# Mutating a minibinder against a streptococcal peptidase domain protein

The target was a Peptidase S24/S26A/S26B/S26C domain-containing protein from Streptococcus.

Target sequence: MSKEIREKDHRKQIVKQDKRPTKRVSIYAKADAQGFELSEVPVDCLDYPVPIPVHDIAFKVVGDSLQPSFFDDEVIFVIKDSILRTGDICIVQLKCQYHVMKVSQNRDNGDILLNSLNSSKVPNTLSEKDDFTIFGKVVLM

Starting minibinder: MSKSIKVAKWIIKNYKKLTPEDIVDYYIMFQNLFLGLPQQHDEAEEKYRKKLYEKRKNEEGIKEMIEYVKEKLKILESQ

Structure prediction before any mutation:
């Protein structure tokens, strides 16, 4: 196990442009680091290459504010009712807005924190004492 | 332009503004993209991340990670 992890080998696997089949994916929000709203109906629909991860809802990233985790025009797939672990990316609801946050742990006291993916945007950090709801977990591909 | 290329360029451009821990996190993200591996936060990857941080949080370790990213970017762009 530790050897396998330690030795992430430089494999000569070169990924060419993929012409895989596609399926329609409905988009329910335009996501960025400033916060966004969810629509009850699709705001966009696009053809996405299979395989598509199991998900409950999908968002489309707009702009540069979520780099390097997500670039403009990327699709974020979200699963509700998931266990969150340190390093996971989640969607939180804070009042009427939704935010993309990363789960972390305070090194000094072990508290679970949610951090913005863009430290220059608000909210920058949320803790257990802040009034938010976990909407879902981002499926990392 | 593939996500691996985009992430590599972002790291090279921005690493001086990042903590060593952040650099390690993005370095691992890039490694997974380059190798075609999923982005997983299981126990095995967390153990690797902690070991890598201990070995490479100093100036020389950071330099090694950035040189890896630069080297792999050249490979990706040569295709």
């Amino acid at each position: 196990m530790s050897k396998e992890i330690r030795e992430k080998d430089h494999r000569k696997q070169i990924v060419k442009q993929d012409k895989r089949p596609t399926k329609r994916v409905s988009i329910y929000a335009k996501a960025d680091a400033q916060g966004f709203e969810l629509s009850e109906v699709p705001v966009d629909c696009l053809d996405y290459p299979v395989p598509i991860p199991v998900h409950d809802i999908a968002f489309k990233v707009v702009g540069d504010s979520l780099q390097p985790s997500f670039f403009d025009d990327e699709v974020i797939f979200v699963i509700k009712d998931s266990i969150l672990r340190t390093g996971d990316i989640c969607i939180v609801q804070l009042k009427c807005q939704y935010h993309v946050m990363k789960v972390s742990q305070n090194r000094d006291n072990g508290d679970i924190l949610l951090n913005s993916l863009n430290s220059s945007k608000v909210p920058n950090t949320l803790s257990e004492k802040d009034d938010f709801t976990i909407f879902g977990k981002v499926v990392l591909m | 332009m593939s996500k691996s290329i985009k992430v590599a360029k972002w790291i090279i451009k921005n690493y001086k503004k990042l903590t060593p821990e952040d650099i390690v996190d993005y370095y691992i993200m890039f490694q997974n993209l380059f190798l075609g591996l999923p982005q997983q936060h299981d126990e095995a990857e967390e153990k690797y991340r902690k070991k890598l941080y201990e070995k490479r949080k100093n100036e020389e370790g950071i330099k090694e990670m950035i040189e890896y990213v630069k080297e792999k970017l050249k490979i990706l762009e040569s295709q």

All structures and effects on binding described here were predicted by computation, and none was measured in the laboratory.

## D25E

The binder's Asp25, in helix 2, formed a salt bridge with the target's Lys102. The predicted affinity with D25E about equaled that of the starting design, which was retained. The longer acid kept the bridge. The pose shifted and binder Glu21 lost its bridge to target Arg107, at no evident cost.

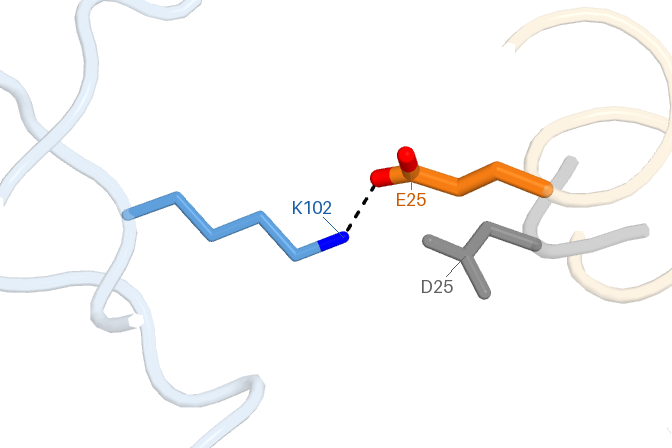
D25E near Lys102, with the old side chain gray, the new one orange and target residues blue. Here and below, any dashes link polar atoms that lie close in one sampled model; a bond that most other predictions lack is treated as absent in the text.

## H41F

His41, in a binder loop, lay against the target's Gly87 and hydrogen-bonded to its backbone. With H41F, the modelled hold on the target was essentially unchanged. In a shifted pose, again without the Arg107 bridge, phenylalanine touched target Gly87 and Leu140. The added packing may have offset the lost hydrogen bond.

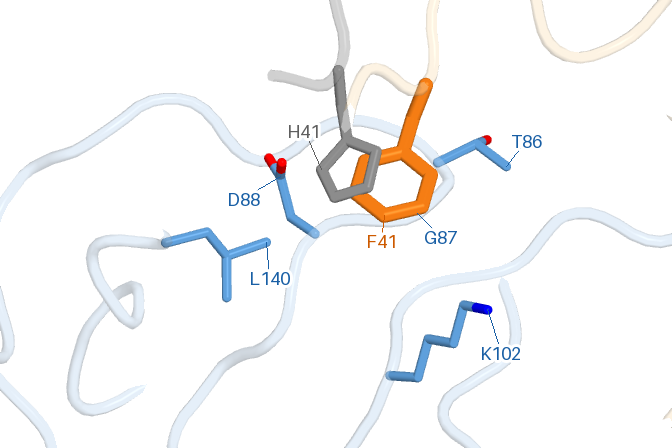
H41F with target Thr86, Gly87, Asp88, Lys102 and Leu140.

## Q39Y

Gln39, in the same loop, rested on the target's Leu140. Q39Y seemed to leave predicted complex formation unaffected. Tyrosine kept that contact and hydrogen-bonded to the target's Gly87 backbone, while binder His41 reached target Thr86 and binder Met29 met target Ser69. These extra contacts brought no clear benefit.

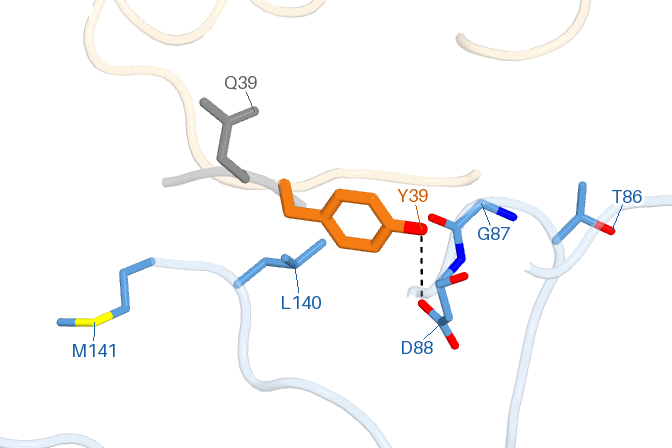
Q39Y with target Thr86, Gly87, Asp88, Leu140 and Met141.

## D25F

This mutant put a ring in place of the binder's Asp25, the partner of target Lys102. D25F produced looser predicted binding than the starting design. Phenylalanine lay against target Gly87 and Lys102, and as the pose moved, binder Asp22 took over the salt bridge. Since glutamate had been tolerated, position 25 itself probably favored an acid.

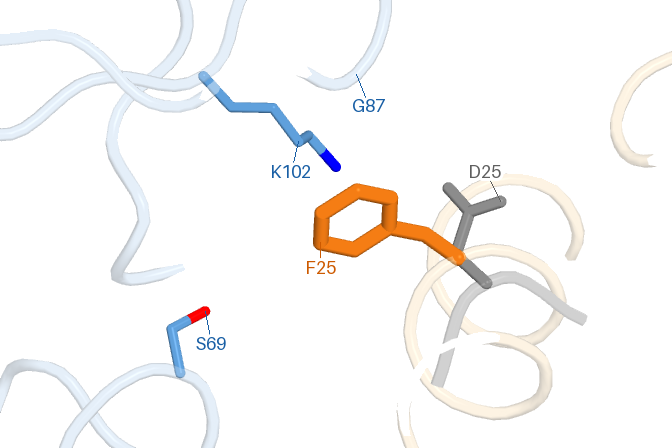
D25F with target Ser69, Gly87 and Lys102.

## K6F

The binder's Lys6, in helix 1, packed against the target's Phe71. Next to the starting design, the K6F mutant was predicted to bind far worse. No reliable pose emerged, so the cause is uncertain, but a rigid ring may not have fitted where the flexible lysine had lain.

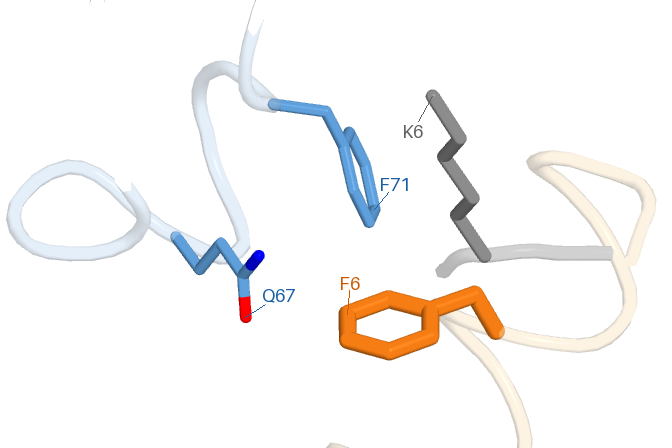
K6F with target Gln67 and Phe71.

## L35V

Leu35, in binder helix 2, had no consistent contact with the target. With L35V, the binder was expected to bind about as avidly as before. Valine found no steady partner either, and a shift that broke the bridge to target Arg107 was again tolerated.

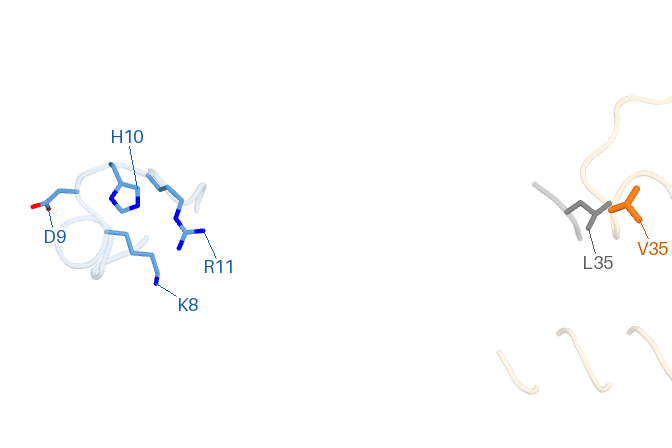
L35V with target Lys8, Asp9, His10 and Arg11.

## H41N

The binder's His41, which packed on and hydrogen-bonded to target Gly87, here became asparagine. The predicted affinity conferred by H41N far exceeded that of the starting design, and this mutant became the best design so far.

Asn41 still lay on target Gly87, but now hydrogen-bonded to the target's Thr86 backbone and Asp88, and through its own backbone to Arg85. The small amide, both donor and acceptor, probably suited this polar stretch better than either ring. As the pose adjusted, binder Glu46 paired with target Arg85, binder Gln39 packed on target Met141, and binder Lys3 on target Phe71.

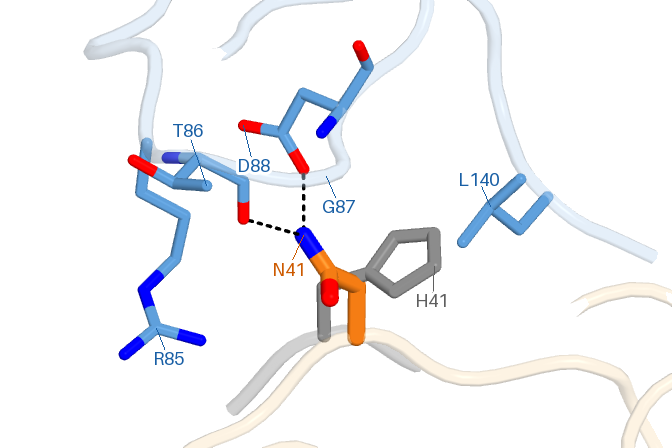
H41N with target Arg85, Thr86, Gly87, Asp88 and Leu140.

## E71D

The binder's Glu71, in helix 4, made no lasting target contact. With E71D added to H41N, the computed hold on the target stayed much the same, and the mutation was not kept. Aspartate preserved the charge and likewise had no steady partner.

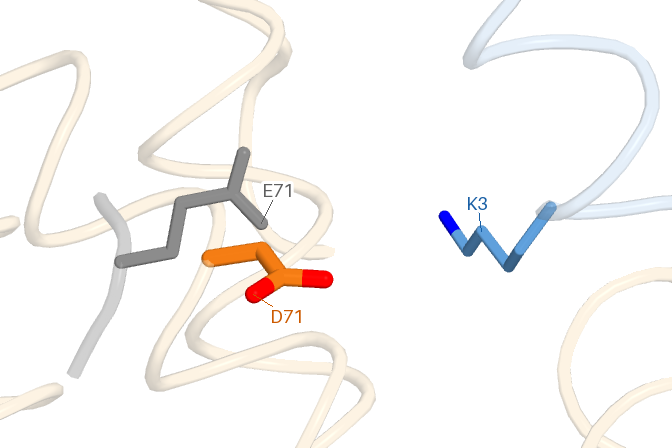
E71D with the target's Lys3.

## W10V

Trp10, in binder helix 1, covered the target's Gln67 and Pro68. Relative to the best design so far, W10V was predicted to strongly disfavor complex formation. In the shifted pose, valine touched target Pro68 and Phe71 but not Gln67, and binder Met29 moved onto Pro68. Evidently neither could replace the broad face of the indole.

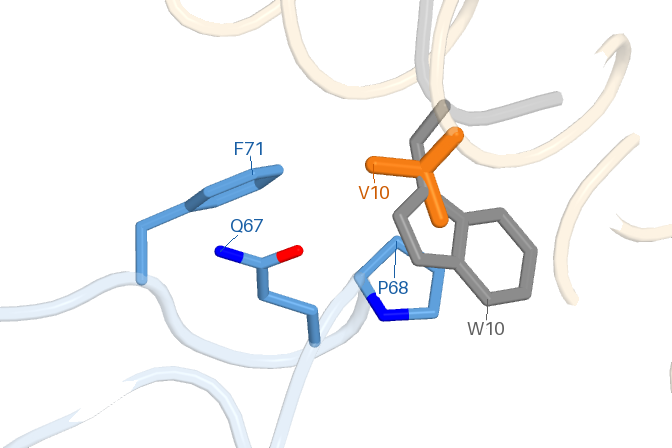
W10V with target Gln67, Pro68 and Phe71.

## K6Y

Tyrosine was tried in place of the binder's Lys6, which lay on target Phe71. K6Y produced much looser predicted binding than the best design so far. As with phenylalanine, there was no trustworthy pose, suggesting that an aromatic ring fitted poorly here, with or without a hydroxyl.

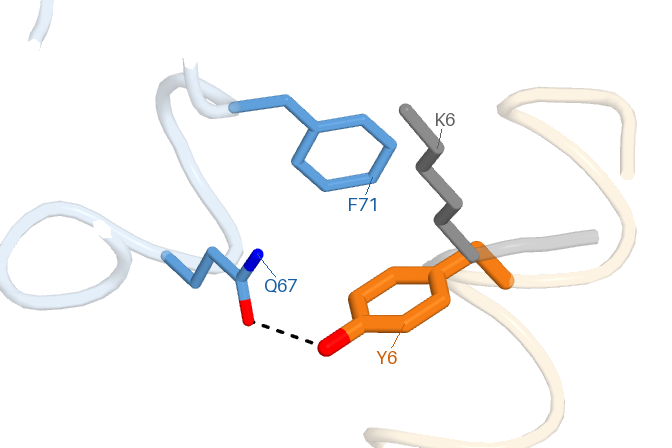
K6Y with target Gln67 and Phe71.

## P38S

Pro38, in the binder loop, only grazed the target's Met141. Next to the best design so far, the P38S mutant bound worse in the prediction. Serine also grazed Met141, but the pose moved: binder Gln39 came off that residue, and Asn41 traded its hydrogen bond to target Thr86 for one to Gly87. Proline's stiffness may have held the loop in register.

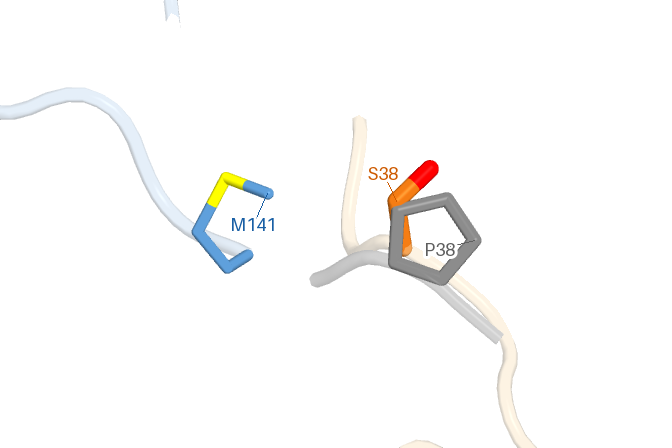
P38S with target Met141, the old binder overlaid on the new pose.

## K3F

The binder's Lys3, in helix 1, formed a salt bridge with target Glu74, hydrogen-bonded to the Ser69 backbone and packed against Glu74 and Phe71. With K3F, the binder was expected to bind far less avidly. No dependable pose was found, but phenylalanine could have supplied neither the charge nor the hydrogen bond.

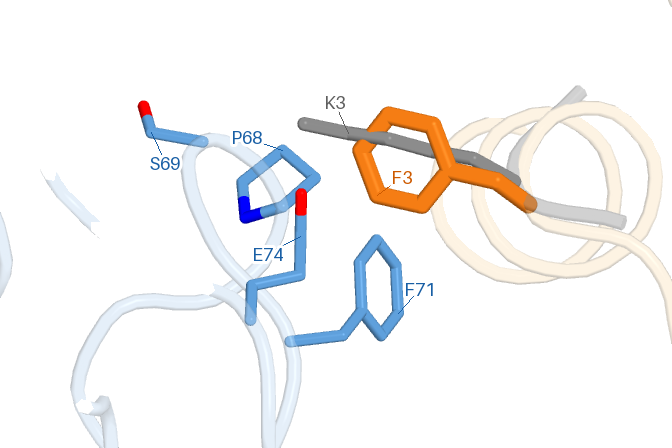
K3F overlaid on the earlier design's pose, with target Pro68, Ser69, Phe71 and Glu74.

## Y27N

Tyr27, in binder helix 2, had no stable target contact. The predicted affinity with Y27N trailed that of the best design so far. Asparagine made no steady contact either, yet the pose shifted, loosening binder Lys3, Gln39 and Asn41 from target Phe71, Met141 and Thr86, respectively. The tyrosine may have supported the binder's own fold.

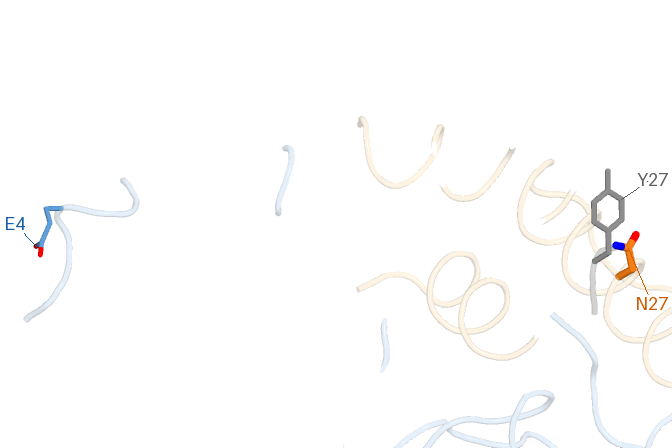
Y27N with the target's Glu4.

## E45W

Glu45, in binder helix 3, formed a salt bridge with the target's Arg6. With E45W, the modelled hold on the target loosened. The pose changed and tryptophan settled on no target residue, so the charge pair was apparently given up for nothing.

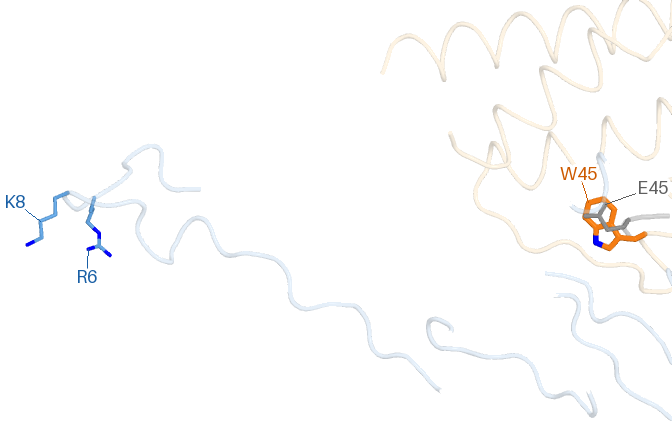
E45W with target Arg6 and Lys8.

## D42N

Asp42, in the binder loop, just brushed the target's Arg85. Relative to the best design so far, D42N seemed to disfavor predicted complex formation. Asparagine stayed marginal, but binder Glu46 lost its bridge to Arg85, and the loop slipped from target Thr86 and Met141 as it had with P38S. The negative charge may have helped position this region.

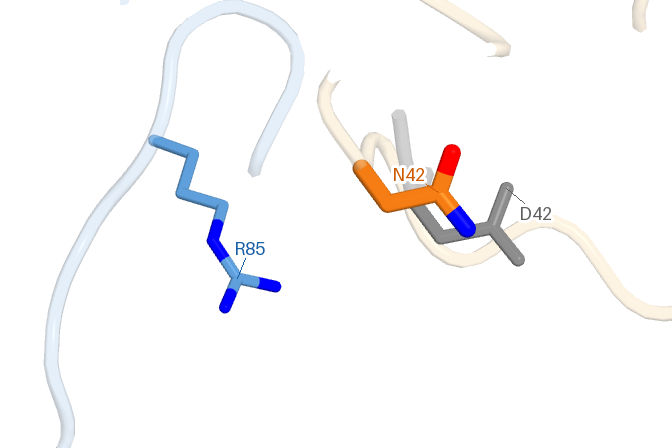
D42N with the target's Arg85.

## Q31E

Gln31, in binder helix 2, made only glancing contact with the target's Arg6. Q31E produced tighter predicted binding and was carried forward with H41N as the best design so far. Glutamate, nearly the same shape but charged, formed a salt bridge with Arg6. That attraction presumably outweighed repulsion from the target's nearby Glu7.

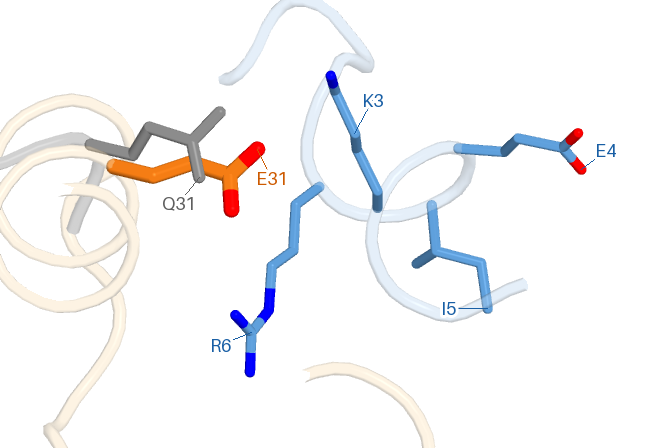
Q31E with target Lys3, Glu4, Ile5 and Arg6.

## K3H

Histidine replaced the binder's Lys3, which engaged target Ser69, Phe71 and Glu74. Next to the best design so far, the K3H mutant was predicted to bind far worse. Histidine touched Phe71 and hydrogen-bonded to Glu74, but lost the salt bridge and the Ser69 bond. Binder Lys6 paired with Glu74 instead, in a shifted pose lacking the bridges to target Lys102 and Arg107. Taken with K3F, this suggested a need for lysine's reach and charge.

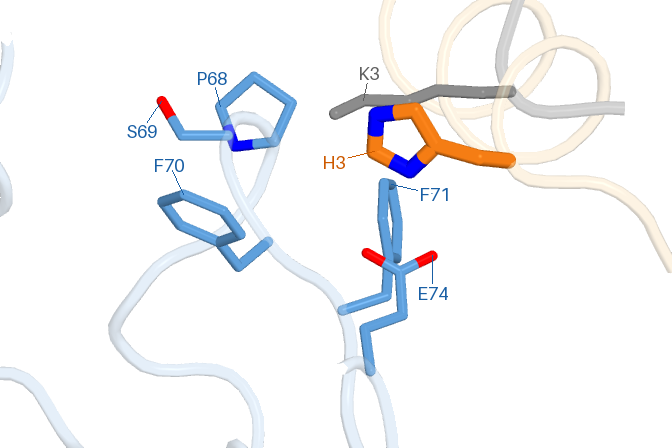
K3H with target Pro68, Ser69, Phe70, Phe71 and Glu74.

## L37H

Leu37, in the binder loop, packed against the target's Arg6. With L37H, the binder was expected to bind less avidly. Histidine held no steady contact, and in the altered pose binder Gln39 lost its packing and backbone hydrogen bond with target Met141. Leucine probably made a better nonpolar seat for the arginine side chain.

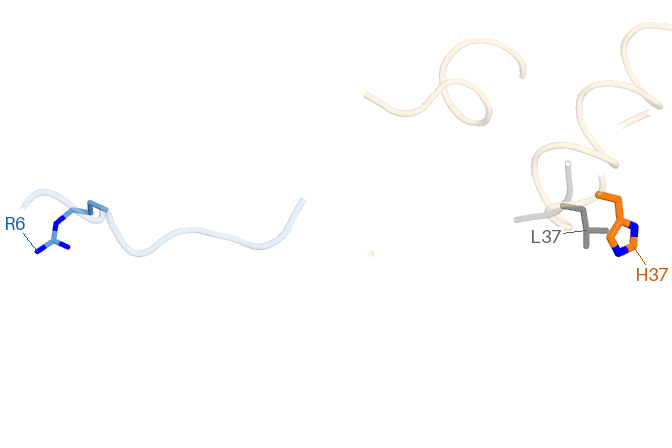
L37H with the target's Arg6.

## E43Q

Glu43, in binder helix 3, scarcely touched the target's Arg85. The predicted affinity with E43Q roughly equaled that of the best design so far, which was retained. Glutamine remained just as peripheral, so this charge, unlike that of Asp42, appeared dispensable.

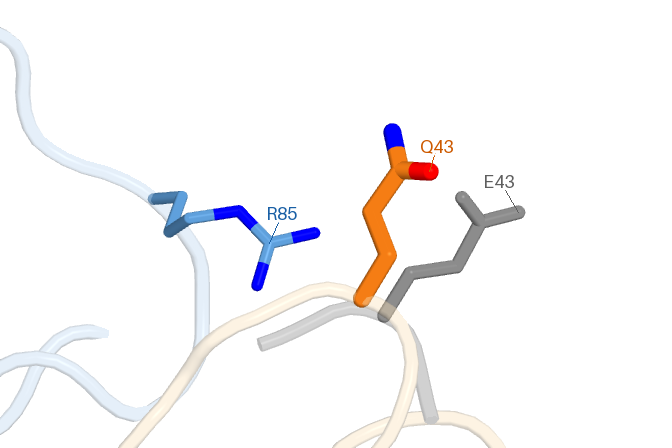
E43Q with the target's Arg85.

## What the predictions favor for this target

The best design overall was Q31E+H41N, with a confidently modelled interface and far better predicted binding than the start.

Final sequence: MSKSIKVAKWIIKNYKKLTPEDIVDYYIMFENLFLGLPQQNDEAEEKYRKKLYEKRKNEEGIKEMIEYVKEKLKILESQ

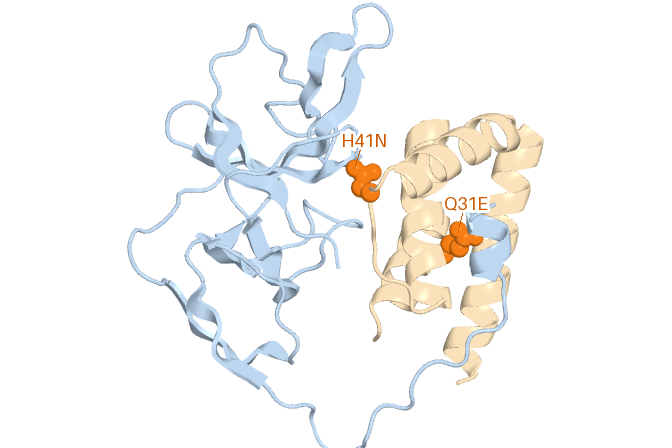
The final complex, with the target pale blue, the binder pale orange and the mutated side chains as orange spheres.

On binder helix 1, the predictions favored a long cationic side chain at position 3 for target Glu74 and Ser69, lysine at 6 along target Phe71, and tryptophan at 10 over target Gln67 and Pro68. In the binder loop, they favored a small amide at 41 against the target's Arg85 to Asp88 stretch, and leucine at 37 against target Arg6.

Binder acids suited the target's basic residues: position 25 for Lys102, positions 31 and 45 for Arg6, and, though it was never mutated, 46 for Arg85. The bridge to target Arg107 seemed less important.

The predictions argued most strongly against rings at binder positions 3 and 6 and against shrinking Trp10. They also disfavored trading the acids at 25 and 45 for aromatics, and replacing binder Tyr27, Pro38 or Asp42, which hardly touched the target but may have kept the contacting residues in place.